Target, a bacterial DUF86 domain-containing protein: MLRDSATLLDMLKAARLAVEFREGMDKGAFLNDPKTQSAILHQLLVLGEAAKRLSQEFREQHQKILWKKITGMRDKLIHEYDNVDLDEVWKTARSDIPRLIKQLEPLAPSKEENEP

Starting nanobody, numbered sequentially rather than by an antibody scheme: ELQLVESGGGLVQAGGSLTVSCAASGRTSGRLYMGWSRQAPGKERELVAGIFGDGGTYYADTVKGRFTISRDNAKNTLYLQMNSLKPEDTAMYYCAALVYEGKSRISHYWGQGTQVTVSG

Every structure described here is computed rather than measured, as is every gain, loss or tie in binding.

## Trial 1: CDR1 and CDR3

When Leu32Phe + Lys103Pro + Ile106Leu is introduced into the binder, the predicted complex is weaker than the starting one. Originally, Leu32 rests against target Leu41, Lys103 has no lasting contact, and Ile106 pairs its backbone with target Val84 while touching Val84 and Leu86. The variant cannot be placed reliably on the target, and no single substitution can be blamed.

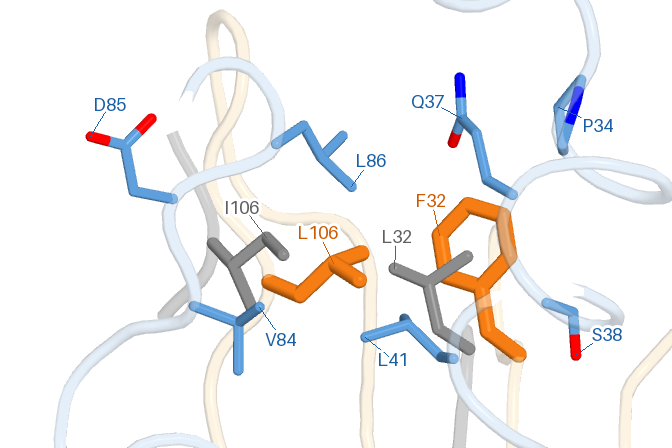
Ile106Leu and Leu32Phe near target Leu41, Val84 and Leu86, with old side chains gray, new ones orange and target residues blue. The close-ups each come from a single predicted structure, whose polar contacts are dashed; the discussion ignores those that don't recur across predictions.

## Trial 2: All three CDRs

It would seem that Leu32Phe + Gly53Trp + His108Asn leaves predicted affinity far lower. In the starting binder, Gly53 grazes target Ser38 and His108 hydrogen-bonds to the backbone of target Lys76. Two larger aromatic side chains may crowd the Ser38 helix, and asparagine may fall short of Lys76, but no dependable model shows either effect.

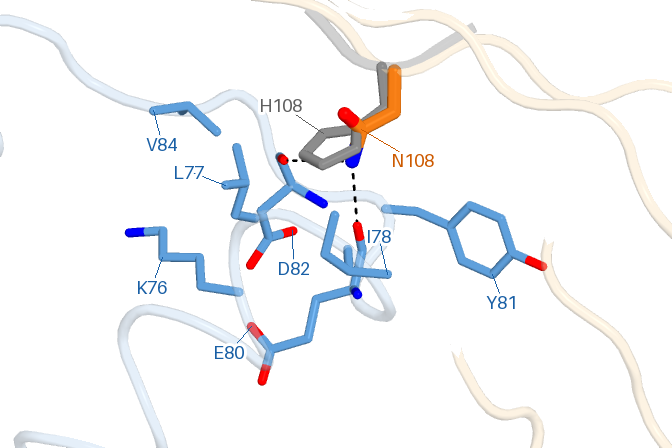
His108Asn beside target Lys76, Leu77 and Glu80.

## Trial 3: Positions 54, 105 and 106

Predicted binding by the Asp54Pro + Arg105Ser + Ile106Leu variant trails far behind that of the starting design. Binder Asp54 originally lies against target Ala39, while Arg105 only brushes target Val84, the backbone partner of Ile106. Proline could distort CDR2, although the variant's position is too uncertain to tell.

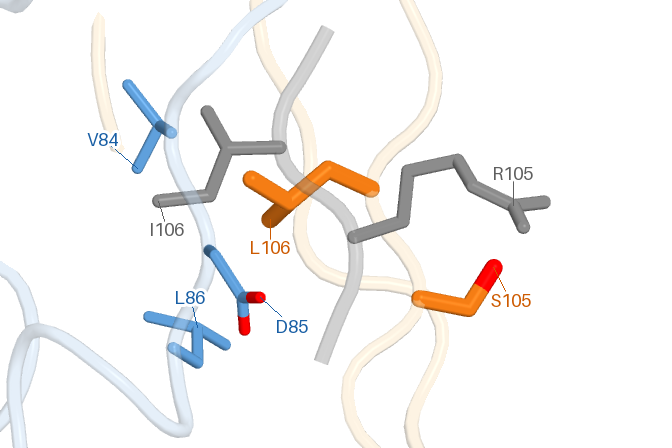
Ile106Leu and Arg105Ser beside target Val84, Asp85 and Leu86.

## Trial 4: Positions 32 and 56

If the binder receives Leu32Phe + Gly56Ile, it is expected to bind much less strongly. Both positions face one target helix, with Leu32 on its Leu41 and Gly56 just reaching its His42. Both substitutions add bulk, and without a credible bound structure their effects cannot be separated.

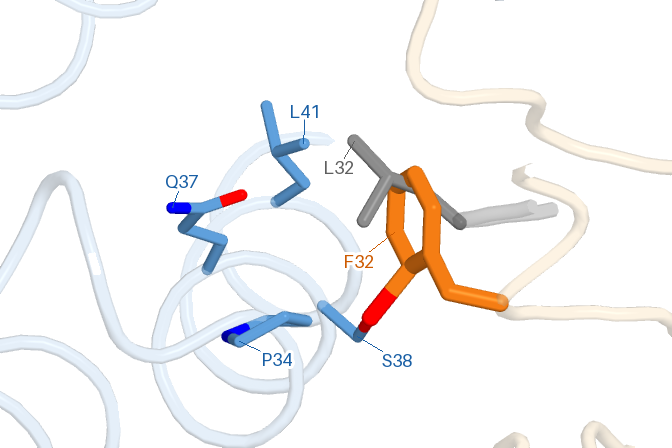
Leu32Phe beside target Pro34, Gln37, Ser38 and Leu41.

## Trial 5: Positions 54, 104 and 108

If Asp54Ser + Ser104Thr + His108Gln goes ahead, the starting design is predicted to be outperformed. Binder Ser54 keeps the contact with target Ala39 and adds packing and a backbone hydrogen bond with Ser38. Binder Gln108 preserves the bond to the target Lys76 backbone and also reaches Glu80. Thr104, however, gives up serine's hydrogen bonds to target Leu86 and Asp87, and only skims Leu31 and Leu86.

Elsewhere, binder Leu32, Tyr33 and Tyr100 gain contacts with target Gln37, Leu77 and Pro34, respectively. A small neutral residue may suit the helix surface better than aspartate, but the credit belongs to the group. All three substitutions are carried forward.

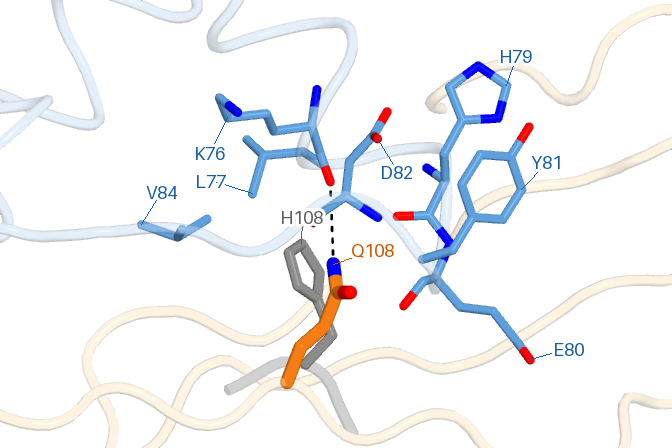
His108Gln beside target Lys76, His79 and Glu80.

## Trial 6: Phenylalanine at 32

When Leu32Phe is introduced alone, the modelled complex is far weaker than that of the best design so far. Binder Leu32 fits against target Gln37, Ser38 and Leu41, with a backbone hydrogen bond to Ser38, whereas the variant finds no convincing placement. Both side chains are hydrophobic, which suggests that size or shape matters here.

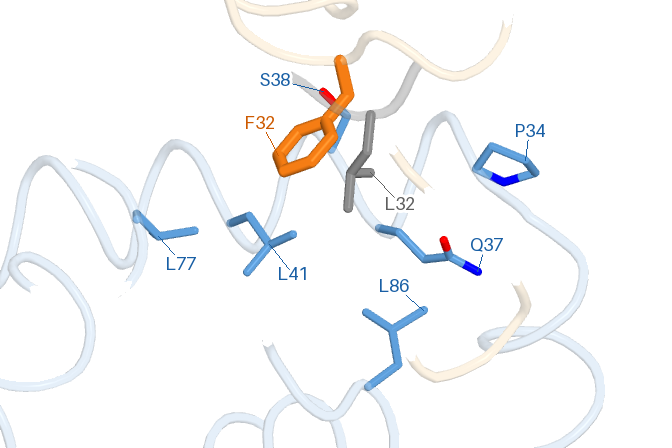
Leu32Phe among target Gln37, Ser38, Leu41, Leu77 and Leu86.

## Trial 7: Positions 32, 53 and 58

Leu32Asn + Gly53Thr + Tyr58Met appears to leave computed affinity much lower. The binder trades a hydrophobic partner of target Leu41 for a polar one, and adds a branched side chain where the Gly53 backbone bonds to target Ser38. It also loses the tyrosine that lies on target Leu45 and hydrogen-bonds to Glu49. Any of these could matter, as the new contacts cannot be established.

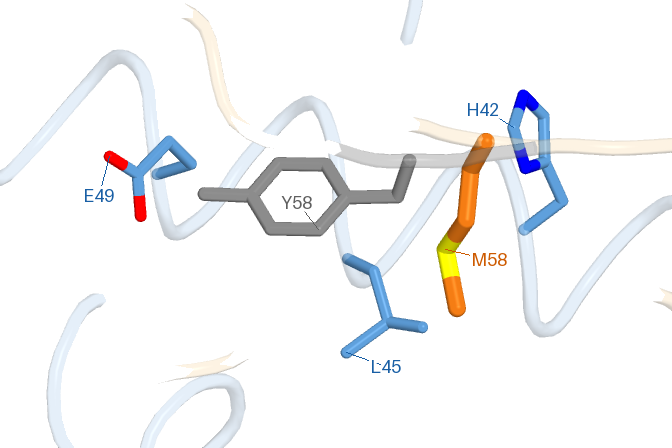
Tyr58Met beside target His42, Leu45 and Glu49.

## Trial 8: Leucine at 58

Modelled binding by the Tyr58Leu variant trails that of the best design so far. Leucine keeps the contact with target Leu45 and adds Val46, but loses tyrosine's packing and hydrogen bond with Glu49. Binder Leu47 and Leu98 also slip off target Leu45 and Val84, respectively. The site seems to favor a side chain that both covers the hydrophobic patch and offers the carboxylate a hydrogen bond.

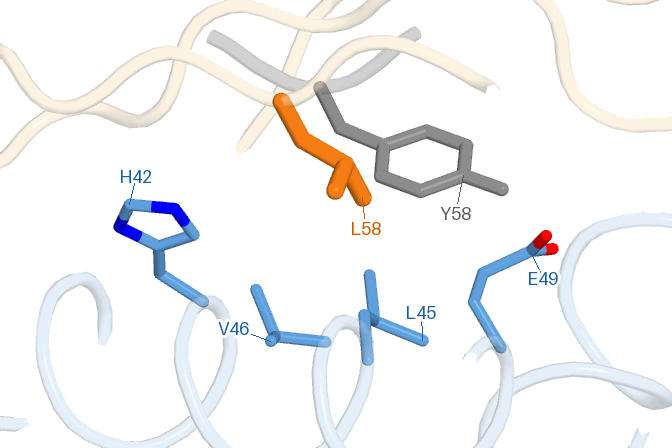
Tyr58Leu beside target Leu45, Val46 and Glu49.

## Trial 9: Glutamate at 32

If the binder takes Leu32Glu, it is predicted to hold the target far less strongly. Leucine's packing on target Gln37, Ser38 and Leu41 gives way to an unresolved arrangement. A plausible cause is the cost of burying a charge beside Leu41.

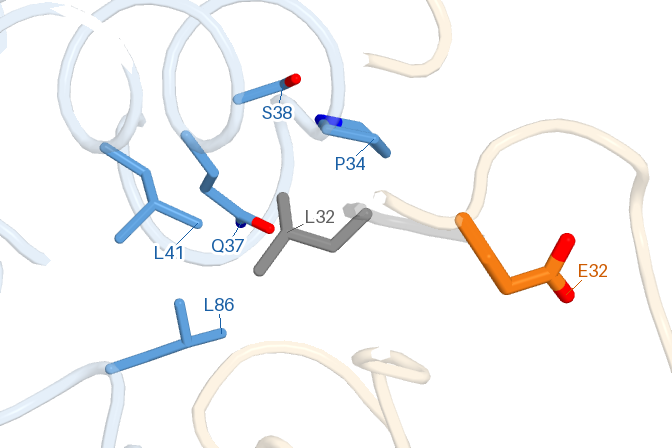
Leu32Glu, laid onto the earlier design's pose, near target Gln37, Ser38 and Leu41.

## Trial 10: Positions 53, 54 and 56

If Gly53Trp + Ser54Gly + Gly56Tyr goes ahead, the best design so far is expected to remain much the better binder. Binder Gly53 and Ser54 both make backbone hydrogen bonds to target Ser38, and Gly56 sits at the edge of target His42. Two large rings may not fit so close to the helix, though there is no reliable structure to confirm this.

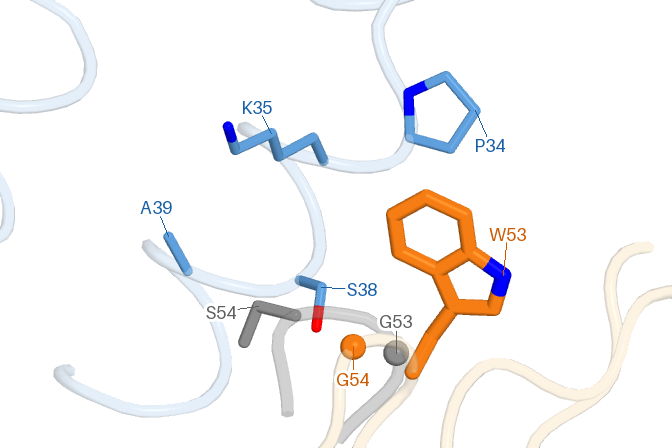
Gly53Trp and Ser54Gly beside target Pro34, Lys35, Ser38 and Ala39.

## Trial 11: Leucine at 106

When Ile106Leu is introduced, the predicted complex is tighter. Both isomers nestle against target Val84 and Leu86, but leucine restores the backbone pairing with Val84 that is missing after trial 5. Moving the branch away from the main chain may ease that pairing. The gain comes although binder Leu32 loses its bond to target Ser38 and Tyr100 leaves target Pro34. Ile106Leu, part of two losing combinations on the starting design, is carried forward.

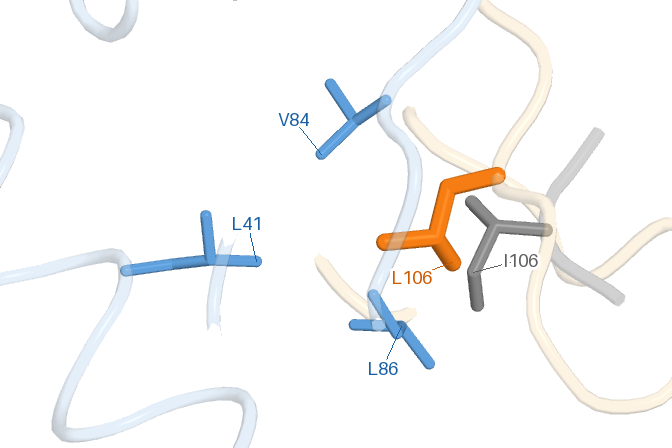
Ile106Leu beside target Leu41, Val84 and Leu86.

## Trial 12: Phenylalanine at 32 alongside Leu106

It would seem that Leu32Phe leaves predicted affinity far lower in this background too. This time the ring can be located, touching target Gln37 as well as leucine's partners Ser38 and Leu41. Binder Tyr33 loses target Leu77, while Arg45 and Tyr100 gain target Ile78 and Leu86. These contacts do not explain so large a drop.

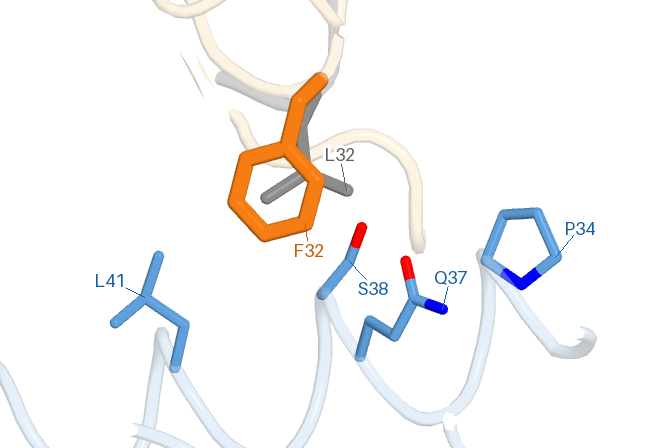
Leu32Phe against target Pro34, Gln37, Ser38 and Leu41.

## Trial 13: Asparagine at 53

Computed binding by the Gly53Asn variant resembles that of the best design so far. Asparagine hydrogen-bonds to target Ser38, as the glycine backbone does, so the exchange is apparently even. The substitution is not adopted here.

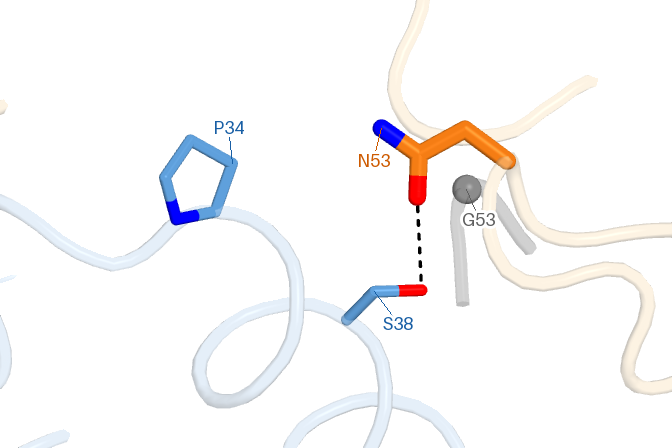
Gly53Asn beside target Pro34 and Ser38.

## Trial 14: Lysine at 107

If the binder carries Ser107Lys, it is expected to bind about as strongly. Either residue makes only glancing contact with target Asn83, and lysine forms no salt bridge. New contacts from binder Arg45 and Tyr100 to target Ile78 and Gln37 bring no evident benefit, and Ser107 stays.

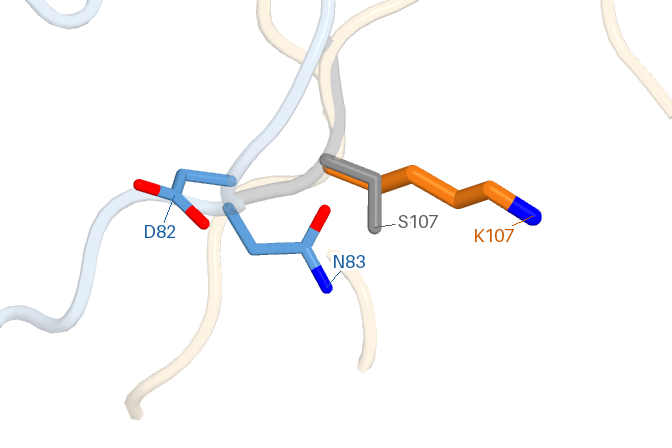
Ser107Lys beside target Asp82 and Asn83.

## Trial 15: Positions 33, 57 and 98

If Tyr33Val + Thr57Ser + Leu98Ile goes ahead, the best design so far is predicted to stay far ahead. Binder Tyr33 and Leu98 together cover target Leu77, Leu98 also meets target Val84, and the Thr57 backbone bonds to target His42. Shrinking and reshaping that hydrophobic cover may be costly, but the variant has no well-defined binding mode to check.

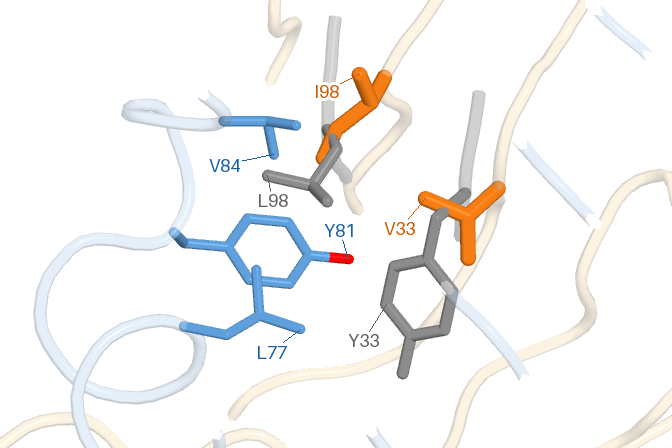
Leu98Ile and Tyr33Val beside target Leu77, Tyr81 and Val84.

## Trial 16: Leucine at 57

With Thr57Leu, the modelled complex is weaker. The backbone bond to target His42 survives, and binder Gln108 even gains bonds to the backbones of target His79 and Asp82. The contacts do not account for the loss; threonine may simply support the binder's local strand better.

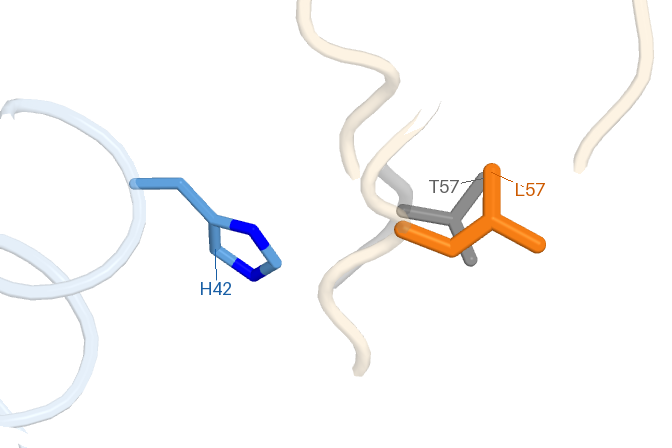
Thr57Leu beside target His42.

## Trial 17: Positions 53 and 56

Gly53Asn + Gly56Ile appears to leave predicted affinity higher. Binder Asn53 maintains a hydrogen bond to target Ser38, and Ile56 settles onto target Ala39 and His42, where glycine hardly makes contact. Binder Phe52 shifts from target Leu45 toward Ser38, and Leu32 loses its packing on target Ser38 and Leu41. Since Gly53Asn alone is neutral, the added hydrophobic surface of Ile56 probably drives the gain, though it may need Asn53. Both are kept.

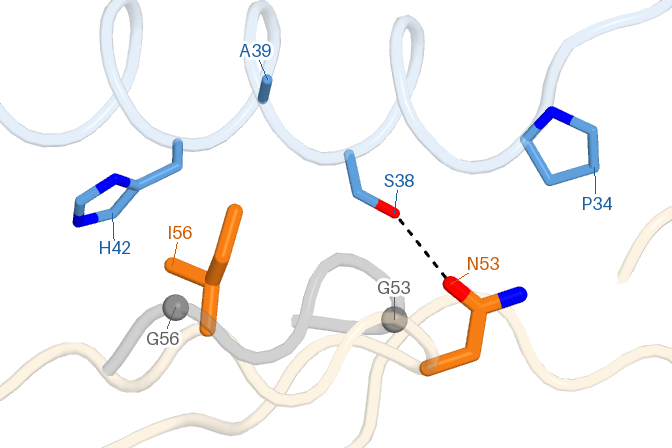
Gly56Ile and Gly53Asn beside target Ser38, Ala39 and His42.

## The resulting design

The best design overall carries Gly53Asn + Asp54Ser + Gly56Ile + Ser104Thr + Ile106Leu + His108Gln. Its complex is modelled with confidence, and it is predicted to bind far better than the start.

Final sequence: ELQLVESGGGLVQAGGSLTVSCAASGRTSGRLYMGWSRQAPGKERELVAGIFNSGITYYADTVKGRFTISRDNAKNTLYLQMNSLKPEDTAMYYCAALVYEGKTRLSQYWGQGTQVTVSG

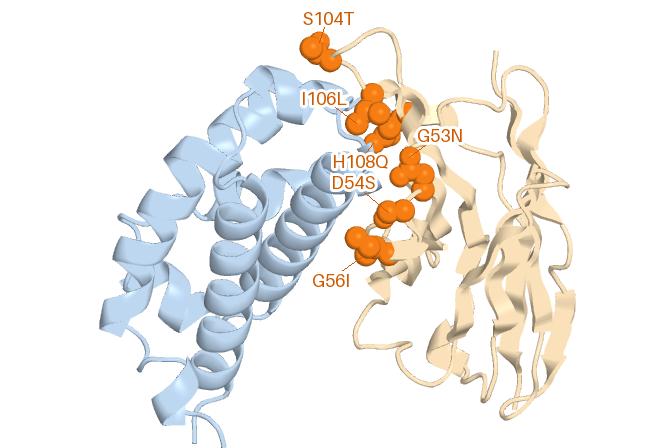
The whole final complex, with the target pale blue, the binder pale orange and side chains that differ from the start as orange spheres.

## What the predictions favor

Along the target helix from Ser38 to Glu49, the predictions favor hydrophobic packing flanked by hydrogen bonds. Binder Phe52 and an aliphatic residue at 56 cover the surface around target His42, while Tyr58 spans target Leu45 and Glu49. Small neutral residues suit the approach to target Ser38: glycine or asparagine at binder position 53, and serine at 54.

At the target's Lys76 to Asp87 stretch, they favor leucine at binder position 106 and backbone pairing with target Val84 and Leu86, the latter supplied by Thr104 in the final model. Binder Tyr33, Leu47 and Leu98 cover target Leu77, and Gln108 donates a hydrogen bond to the target Lys76 backbone. The support for Ser54, Thr104 and Gln108 is joint rather than individual. The binder's framework also contributes, though no trial probes it: Trp110 lies on target Ile78 and Glu80, and Glu44, Arg45 and Asp61 form salt bridges with target Arg74, Glu80 and Arg53, respectively.

In the binder, the predictions disfavor leucine at 57 or 58 and, strongly, phenylalanine or glutamate at 32, where leucine remains the safest choice despite losing its contacts in the final model. Tryptophan at 53, proline at 54 and tyrosine at 56 appear only in losing combinations. That is weaker evidence against them, since Ile106Leu and Gly56Ile also first appear in losing combinations and end up in the best predicted binder.